Designing an antibody against a TerB family protein

The target is a TerB family tellurite resistance protein from Luteimonas: MPERLPPHLQLALASVPVFTNDGKLDLGELERLLALALADHVLDDDEKRVVANVLDRAEADGVDADVLLRIQEIRSEHALG

The starting antibody Fv, numbered sequentially along each chain, is: VH: QVQLVQSGAEVKKPGASVKVSCKASGYNFTLLYIHWVRQAPGQGLEYMGWIFIKNGKTNYAQKFQGRVTMTRDTSISTVYMEVRRLRSDDTAVYYCATLSPRQPVWGQGTLVTVSS VL: DIVMTQSPSSLSASVGDRVTITCRASQNIRNSLHWYQHEPGKAPKLLIYAADILKGGVTSRFSGSGSGTDFTLTISTLQPEDFATYYCLQARSFPLTFGGGTKVDIK

This is the structural model for those sequences.
């Protein structure tokens, strides 16, 4: 990782695993991540890739149906993948 | 933003098949799951299943397995839903939708009437 | 499949009434419950997602509550445009499943 992430993205990424009940991202946790990472911020291409990788890992670990659909909505809206 | 436009109404006889199209417009449509929901006259909303556009993978609700086929043509951003061996109780308005939790998009609906 | 039991199936109410509609899931769905309004001839309209989050642009007369298995949609002061059928939708697991609907009619 050649560059330090901006603080809002570091905070967003650090918050994700803490809120899952069964080790899987739920919808509330996803919305919190998105609020911290994307609200009032413009991400460059490298930062978008970091967020996309987090979403990829969440999907690979298995998620509830609405979380899956929300992730796909986010990727489409923000060109994350 | 994403928009879904469906093909027009159909009138069919029992035993025939119907194929409803759903054309998506908007960026990154291949990352979408397209769901199908129907409503028979006087009945509630009934979930039928989904297709993932990128790879064509499908998942059908048990009631519809064996009679419903969903396909896509990515070159024209279109999903198809086919119901075979139609019965009179398949008369319904059929919707395609994204069903995402925050900003779902619904097609306008397609009335399919199955009558003798 | 997760079964959603919605009640009442219909009700009659006047403009200005407070209306409460409930859904019960056959198993824990956390907050993966969404509320839709449906008028004949139109596509369903999302009101509330994730049990209690009001969709942008939807009037604050609508509110949702609950988690786990028991969920409530409330219309604080019924208006003429609110006479419609309401559905809950569970989205924890596929197949997604709708409640049976609640038709809200003028008394």
């Amino acid at each position: 990782m050649p560059e330090r992430l901006p603080p809002h993205l570091q905070l967003a990424l650090a918050s994700v695993p803490v809120f899952t009940n069964d080790g899987k991202l739920d919808l509330g946790e996803l919305e919190r991540l998105l609020a911290l990472a994307l609200a009032d911020h413009v991400l460059d291409d490298d930062e978008k890739r970091v967020v996309a990788n987090v979403l990829d890992r969440a999907e690979a670990d298995g998620v509830d149906a609405d979380v899956l659909l929300r992730i796909q909505e986010i990727r489409s809206e923000h060109a994350l993948g | 933003q994403v928009q879904l436009v469906q093909s027009g109404a159909e009138v069919k006889k029992p035993g025939a098949s119907v194929k409803v199209s759903c054309k998506a417009s908007g960026y990154n449509f291949t990352l979408l799951y397209i769901h199908w929901v129907r409503q028979a006259p006087g009945q509630g909303l009934e979930y039928m299943g989904w297709i993932f556009i990128k790879n064509g993978k499908t998942n059908y609700a048990q009631k519809f397995q064996g009679r419903v086929t969903m396909t896509r043509d990515t070159s024209i951003s279109t999903v198809y839903m086919e119901v075979r061996r139609l019965r009179s109780d398949d008369t319904a308005v059929y919707y395609c939708a994204t069903l995402s939790p925050r900003q779902p998009v619904w097609g306008q609906g397609t009335l399919v009437t199955v009558s003798s | 499949d997760i079964v959603m039991t919605q009640s009442p199936s219909s009700l009659s109410a006047s403009v200005g009434d407070r209306v409460t509609i409930t859904c019960r899931a056959s198993q824990n769905i956390r907050n993966s419950l969404h509320w839709y309004q449906h008028e004949p001839g139109k596509a369903p309209k999302l009101l509330i997602y994730a049990a209690d989050i009001l969709k942008g642009g939807v009037t604050s007369r609508f509110s949702g509550s609950g988690s786990g298995t028991d969920f409530t949609l409330t219309i604080s002061t019924l208006q003429p445009e609110d006479f419609a059928t309401y559905y809950c939708l569970q989205a924890r697991s596929f197949p997604l499943t709708f409640g049976g609907g609640t038709k809200v009619d003028i008394k």

The structures and binding effects described here, however plausible, are computed and have not been measured.

1. With heavy-chain T98Q and light-chain S93A, binding is predicted to be worse than that of the parent sequence. Heavy-chain T98 in CDR-H3 grazes target L69, whereas the longer glutamine finds no stable partner, and nearby S100 also leaves L69. Light-chain 93 only brushes target A65 either way. Thinner coverage of the hydrophobic L69 may explain the decline, and neither mutation is kept.

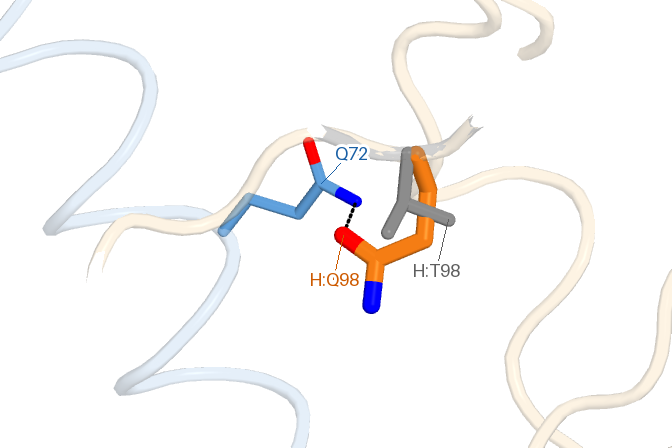
Heavy-chain T98Q near target Q72, with the old binder laid onto the new pose, the old side chain gray, the new one orange and target residues blue. Dashes in these pictures mark polar contacts in a single prediction; the text counts only contacts that most of the models share.

2. Heavy-chain Y33E with light-chain Y49N is expected to leave binding about as it is. In CDR-H1, Y33 lies against target L68, L69 and Q72. Glutamate gives up the leucines but hydrogen-bonds to Q72, while light-chain N49, in the framework, just reaches target L27. New polar contact may offset lost hydrophobic packing. The parent sequence stays.

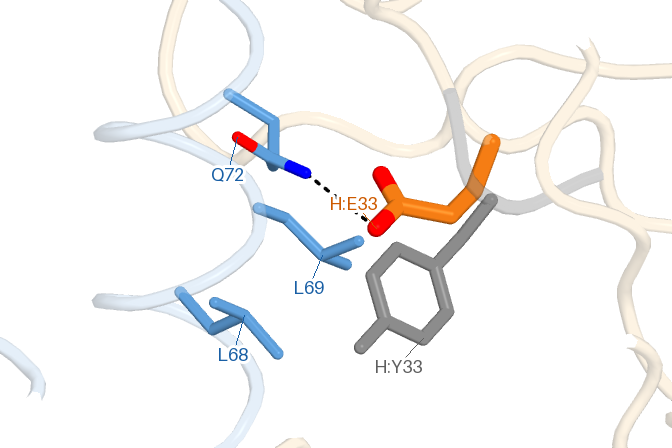
Heavy-chain Y33E with target L68, L69 and Q72.

3. The combination of heavy-chain S100D and light-chain S32R, F94L and L96R seems to hurt predicted binding badly. No reliable complex emerges, so we can reason only from the old contacts. Heavy-chain S100 hydrogen-bonds to target E73, which would probably repel an aspartate. Light-chain S32 bonds to target D66, while F94 and L96 sit by target A65 and its neighbouring leucines, where a bulky, charged arginine may fit poorly. All are discarded.

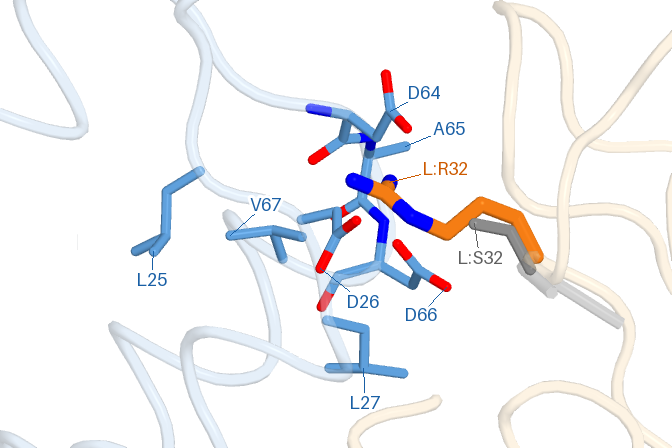
Light-chain S32R laid onto the earlier pose, with target L25 to L27 and D64 to V67.

4. Heavy-chain Y33M with light-chain S93L pushes predicted binding upward. The flexible methionine preserves the tyrosine's packing against target L68, L69 and Q72, and a backbone hydrogen bond to Q72 appears. Elsewhere in CDR-H1, heavy-chain N28 and L32 gain contacts with target S76, and N28 with A79. Light-chain L93 still only skims target A65. A better-seated CDR-H1 is a plausible cause, though the mutations are not tested separately. Both enter the parent sequence.

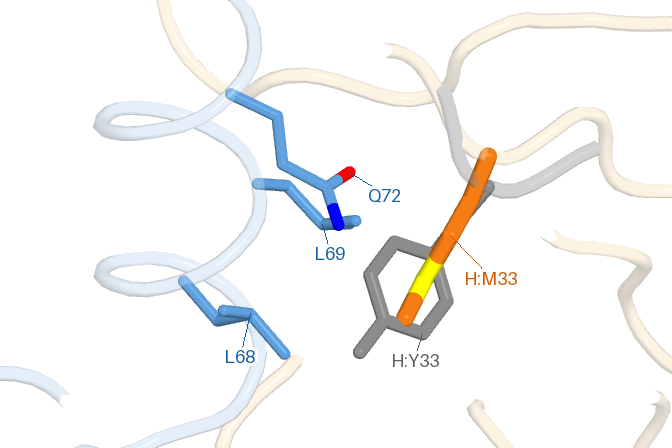
Heavy-chain Y33M with target L68, L69 and Q72.

5. After heavy-chain N28W, L31D and R102Y and light-chain R30N, computed affinity turns out much lower. Heavy-chain W28 loses the asparagine's hydrogen bonds to target S76, and D31 abandons the leucine's packing on target R75 and G81. Light-chain N30 reduces a salt bridge with target D64 to a hydrogen bond. Heavy-chain Y102 removes a positive charge near target R70 and reaches target L27 and E31, but this apparently cannot compensate. None is retained.

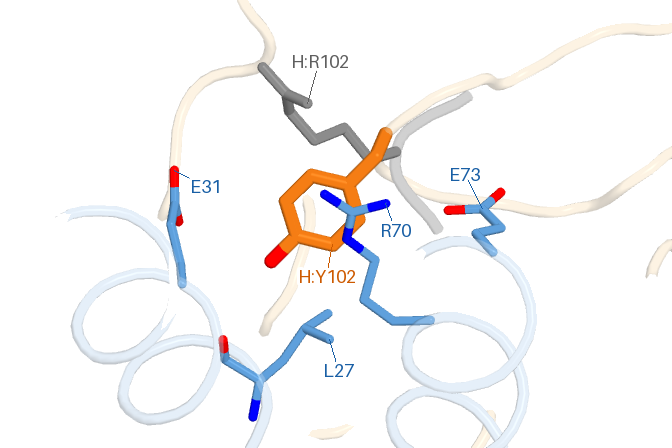
Heavy-chain R102Y with target L27, E31, R70 and E73.

6. For heavy-chain M33H with light-chain I53K, the predicted direction of binding is upward. Histidine, whose ring can donate and accept hydrogen bonds, gives up target L69, keeps L68 and bonds to E59 and Q72. The pose shifts: CDR-H1 loses hydrogen bonds to target S76, while heavy-chain W50 meets target L68 and K54 forms a salt bridge with target D56. Light-chain 53 has no lasting contact before or after, making histidine the likelier contributor. Both mutations are carried forward.

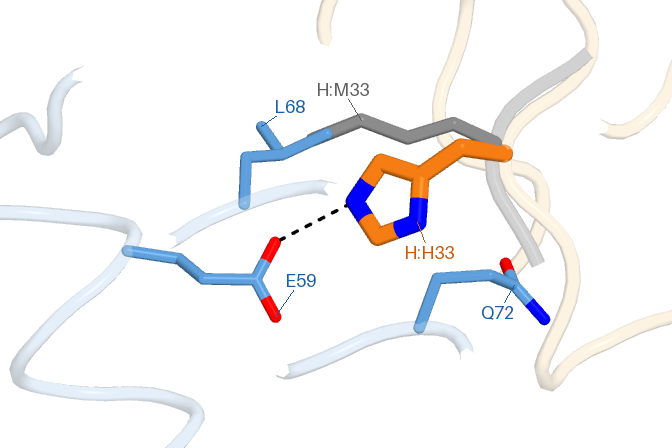
Heavy-chain M33H with target E59, L68 and Q72, the old binder laid onto the new pose.

7. With heavy-chain P101H and light-chain F94L, predicted binding is about equal to that of the parent sequence. In CDR-H3, proline rests on target L69, R70 and E73, whereas histidine engages only E73 and hydrogen-bonds to it. In CDR-L3, the smaller leucine keeps target A65 but loses the phenylalanine's reach to D64 and L68. A gain and a loss may be cancelling. Neither is adopted.

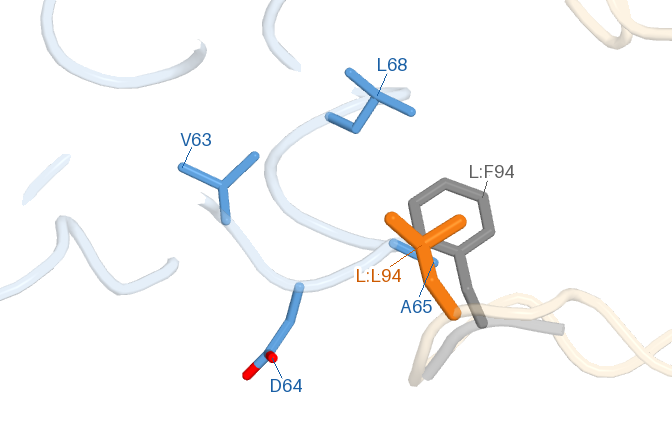
Light-chain F94L with target V63, D64, A65 and L68.

8. Heavy-chain L32V, S100V and P101A with light-chain F94L are expected to weaken binding. Heavy-chain V32 remains peripheral and V100 still touches target E73, but A101 gives up nearly all the proline's packing. Light-chain L94 again loses target D64 and L68, and heavy-chain H33 loses its bond to target E59. Unlike variant 7, the smaller side chains seem to offer little in return. The parent sequence stands.

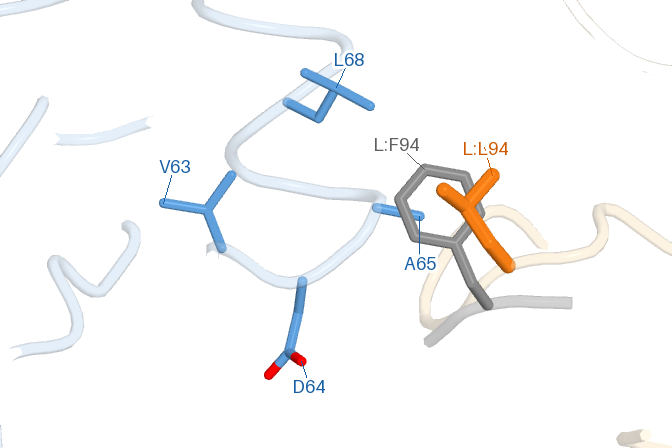
Light-chain F94L with target V63, D64, A65 and L68.

9. The set of heavy-chain Y27F and L99E and light-chain S32N and L93F seems to hurt modelled binding severely, and no dependable pose is found. In the parent sequence, heavy-chain Y27 touches target S76, and light-chain S32 and L93 lie by target D66 and D64, respectively. Heavy-chain L99 borders target L69, so glutamate may bury a charge beside a hydrophobic surface, but the cause cannot be singled out. All are dropped.

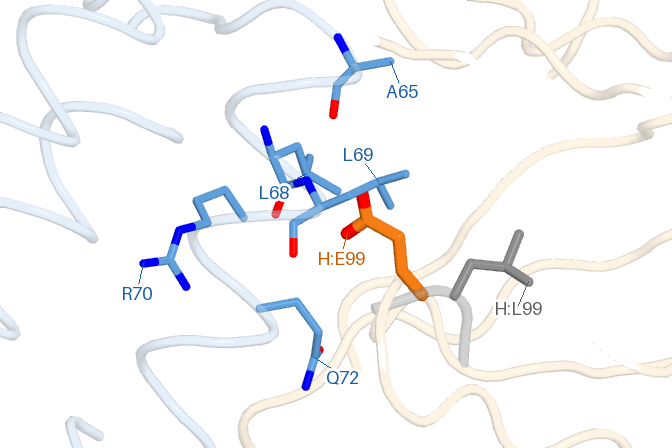
Heavy-chain L99E laid onto the earlier pose, with target A65, L68, L69, R70 and Q72.

10. Heavy-chain H33Y, K57N and S100T with light-chain S32A leave predicted binding essentially where it was. Heavy-chain Y33 replaces the histidine's side-chain hydrogen bonds to target E59 and Q72 with packing, and T100 reaches target Q72 as well as E73. Heavy-chain 57 and light-chain 32 have only marginal contacts to lose. Extra packing may balance the missing bonds. The parent sequence is unchanged.

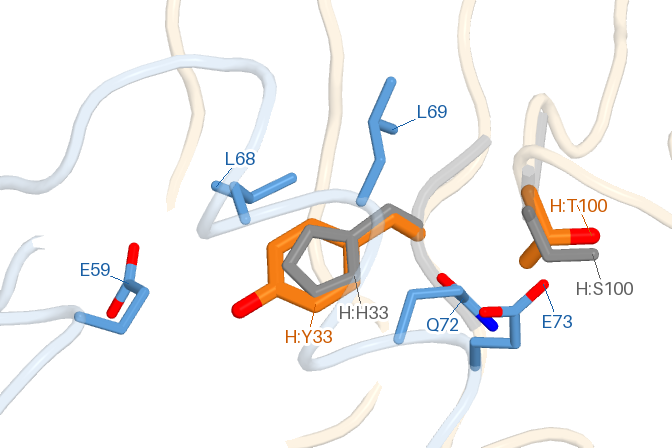
Heavy-chain H33Y and S100T with target E59, L68, L69, Q72 and E73.

11. Following heavy-chain F29V and light-chain A91L, predicted affinity turns out about the same. Heavy-chain 29 stays off the target. Light-chain 91 bonds to target D66 backbone to backbone, an interaction that survives the side-chain swap. The leucine adds packing on target L69 without evident benefit, and neither mutation is kept.

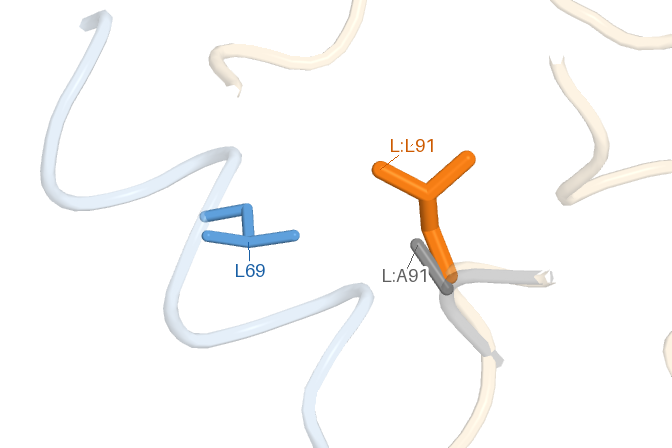
Light-chain A91L with target L69.

12. For heavy-chain P101I with light-chain L93I, the computed direction of binding is downward. Heavy-chain I101 loses the proline's contacts with target L69, R70 and E73, and light-chain I93 slips off target D64. The pose moves, and heavy-chain H33 releases target E59. Isoleucine branches close to the backbone and may suit these loops poorly, so hydrophobicity alone appears insufficient. Both are discarded.

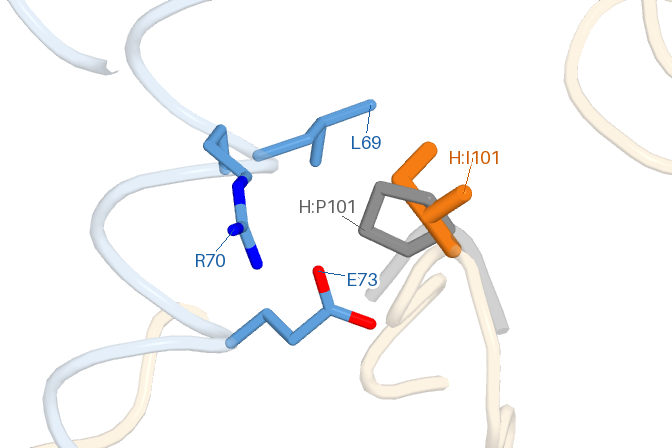
Heavy-chain P101I with target L69, R70 and E73.

13. With heavy-chain H33F and F52L, binding is predicted to fall below that of the parent sequence. F33 packs against target L68, L69 and Q72, but its ring cannot replace the histidine's hydrogen bonds. In CDR-H2, L52 loses the aromatic ring's contact with target R75. The pose shifts, and heavy-chain K54 parts from target D56. Either mutation could be responsible, and neither is retained.

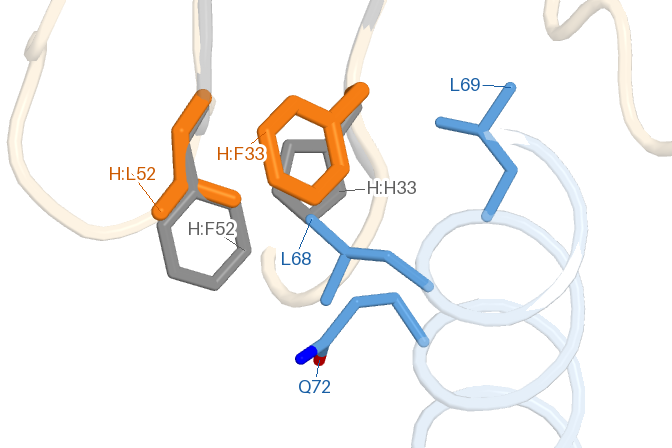
Heavy-chain H33F and F52L with target L68, L69 and Q72, the old binder laid onto the new pose.

14. Heavy-chain F52Y, S100T and P101I with light-chain F94R are expected to weaken binding greatly. In a shifted pose, heavy-chain Y52 moves from target R75 to Q72, I101 trades target L69 and R70 for L27, and T100 stays on target E73. Light-chain R94 scarcely reaches target L68, where phenylalanine covered D64, A65 and L68. Putting a charge at this largely hydrophobic patch is a plausible cost, alongside lost heavy-chain links to target E59 and D56. The parent sequence stays.

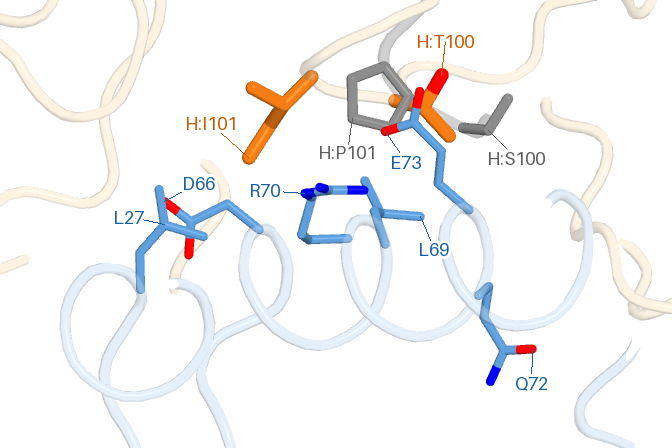
Heavy-chain P101I and S100T with target L27, D66, L69, R70, Q72 and E73.

15. The combination of heavy-chain F29V, K57N and P101H and light-chain L96M seems to help predicted binding. Light-chain M96 packs against target A65 and L69, which leucine only grazed. Heavy-chain H101 again hydrogen-bonds to target E73, while positions 29 and 57 make little or no contact. The heavy-chain mutations each appeared earlier in neutral variants. That points to the longer, flexible methionine, or to H101 now that light-chain F94 is intact, without isolating either. All four join the parent sequence.

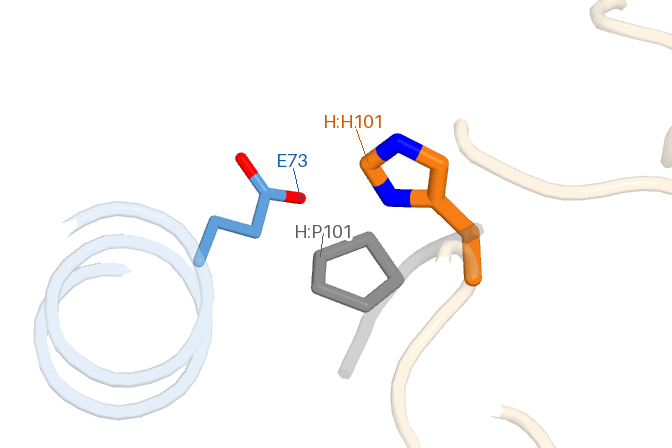
Heavy-chain P101H with target E73, the old binder laid onto the new pose.

16. Heavy-chain H33Y, F52N and H101P with light-chain L93S push modelled binding downward. Heavy-chain Y33 hydrogen-bonds to target E59 and R75, and N52 bonds to E59 but gives up the packing on R75. Heavy-chain P101 loses the bond to target E73, and light-chain S93 leaves target D64. The new polar contacts apparently do not repay these losses, so nothing is kept.

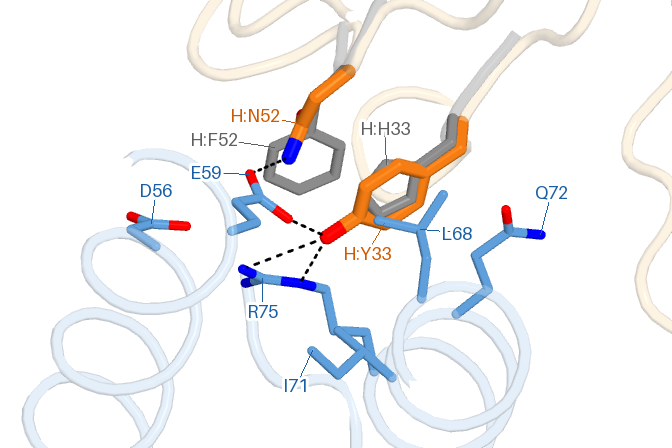
Heavy-chain H33Y and F52N with target D56, E59, L68, I71, Q72 and R75.

17. After heavy-chain K54R and L99I, computed affinity turns out roughly unchanged. R54 keeps the lysine's contacts with target G81 and adds a salt bridge to target D56, but it also approaches the positive target R75, so attraction and repulsion may cancel. Heavy-chain I99 gains a backbone bond to target Q72 as T98 loses one. Neither is adopted.

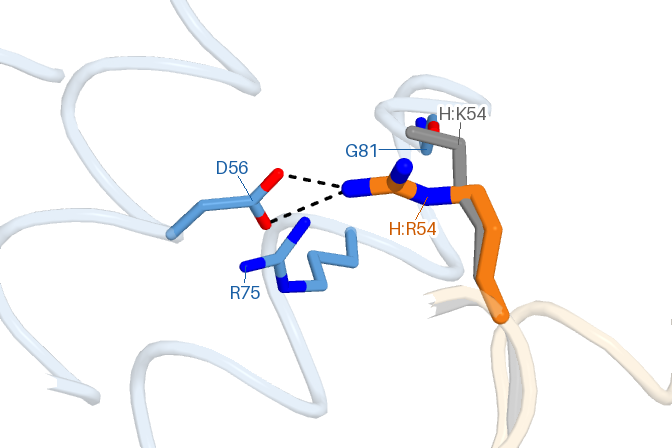
Heavy-chain K54R with target D56, R75 and G81.

Variant 15 is the best design overall, with a confidently modelled interface and predicted binding far better than at the start. It carries heavy-chain F29V, Y33H, K57N and P101H and light-chain I53K, S93L and L96M.

Its sequence is: VH: QVQLVQSGAEVKKPGASVKVSCKASGYNVTLLHIHWVRQAPGQGLEYMGWIFIKNGNTNYAQKFQGRVTMTRDTSISTVYMEVRRLRSDDTAVYYCATLSHRQPVWGQGTLVTVSS VL: DIVMTQSPSSLSASVGDRVTITCRASQNIRNSLHWYQHEPGKAPKLLIYAADKLKGGVTSRFSGSGSGTDFTLTISTLQPEDFATYYCLQARLFPMTFGGGTKVDIK

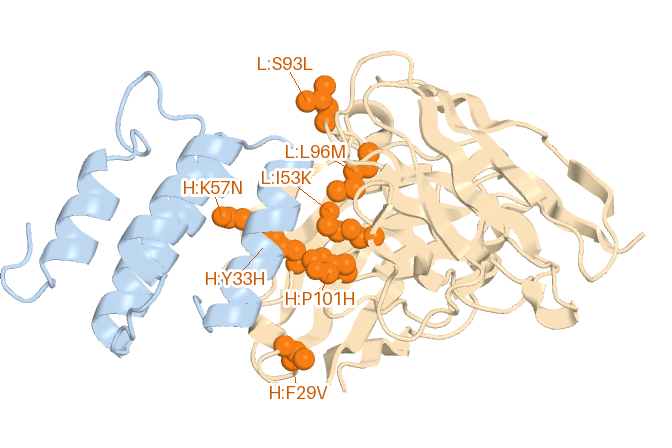
The final complex, with the target pale blue, the binder pale orange and side chains that differ from the start shown as orange spheres.

The predictions favor a binder that covers the target's hydrophobic A65, L68 and L69 and pairs with the polar residues around them, although every variant combines mutations and single positions are judged by inference. The hydrophobic patch suits aromatic light-chain F94 and heavy-chain W50 together with flexible light-chain M96. Target D64 and D66 suit the positive light-chain R30 and R92, backbone bonds from light-chain 91 and 92, and packing from light-chain L93.

On the heavy chain, the models favor a ring that can hydrogen-bond at position 33, facing target E59 and Q72, with histidine preferred overall and tyrosine tolerated in one variant. They also favor H101 against target E73 and aromatic F52 against target R75. Heavy-chain H35 and the T98 backbone bond to target Q72, R102 pairs with target E77, Q103 bonds to target S76, and L31 and K54 hold the target's C-terminal end.

The predictions argue against new charges at heavy-chain 31, 99 and 100 or light-chain 32, 94 and 96, all of which occur only in much poorer variants. They also disfavor alanine or isoleucine at heavy-chain 101, replacing heavy-chain F52, and giving up the reach of light-chain F94.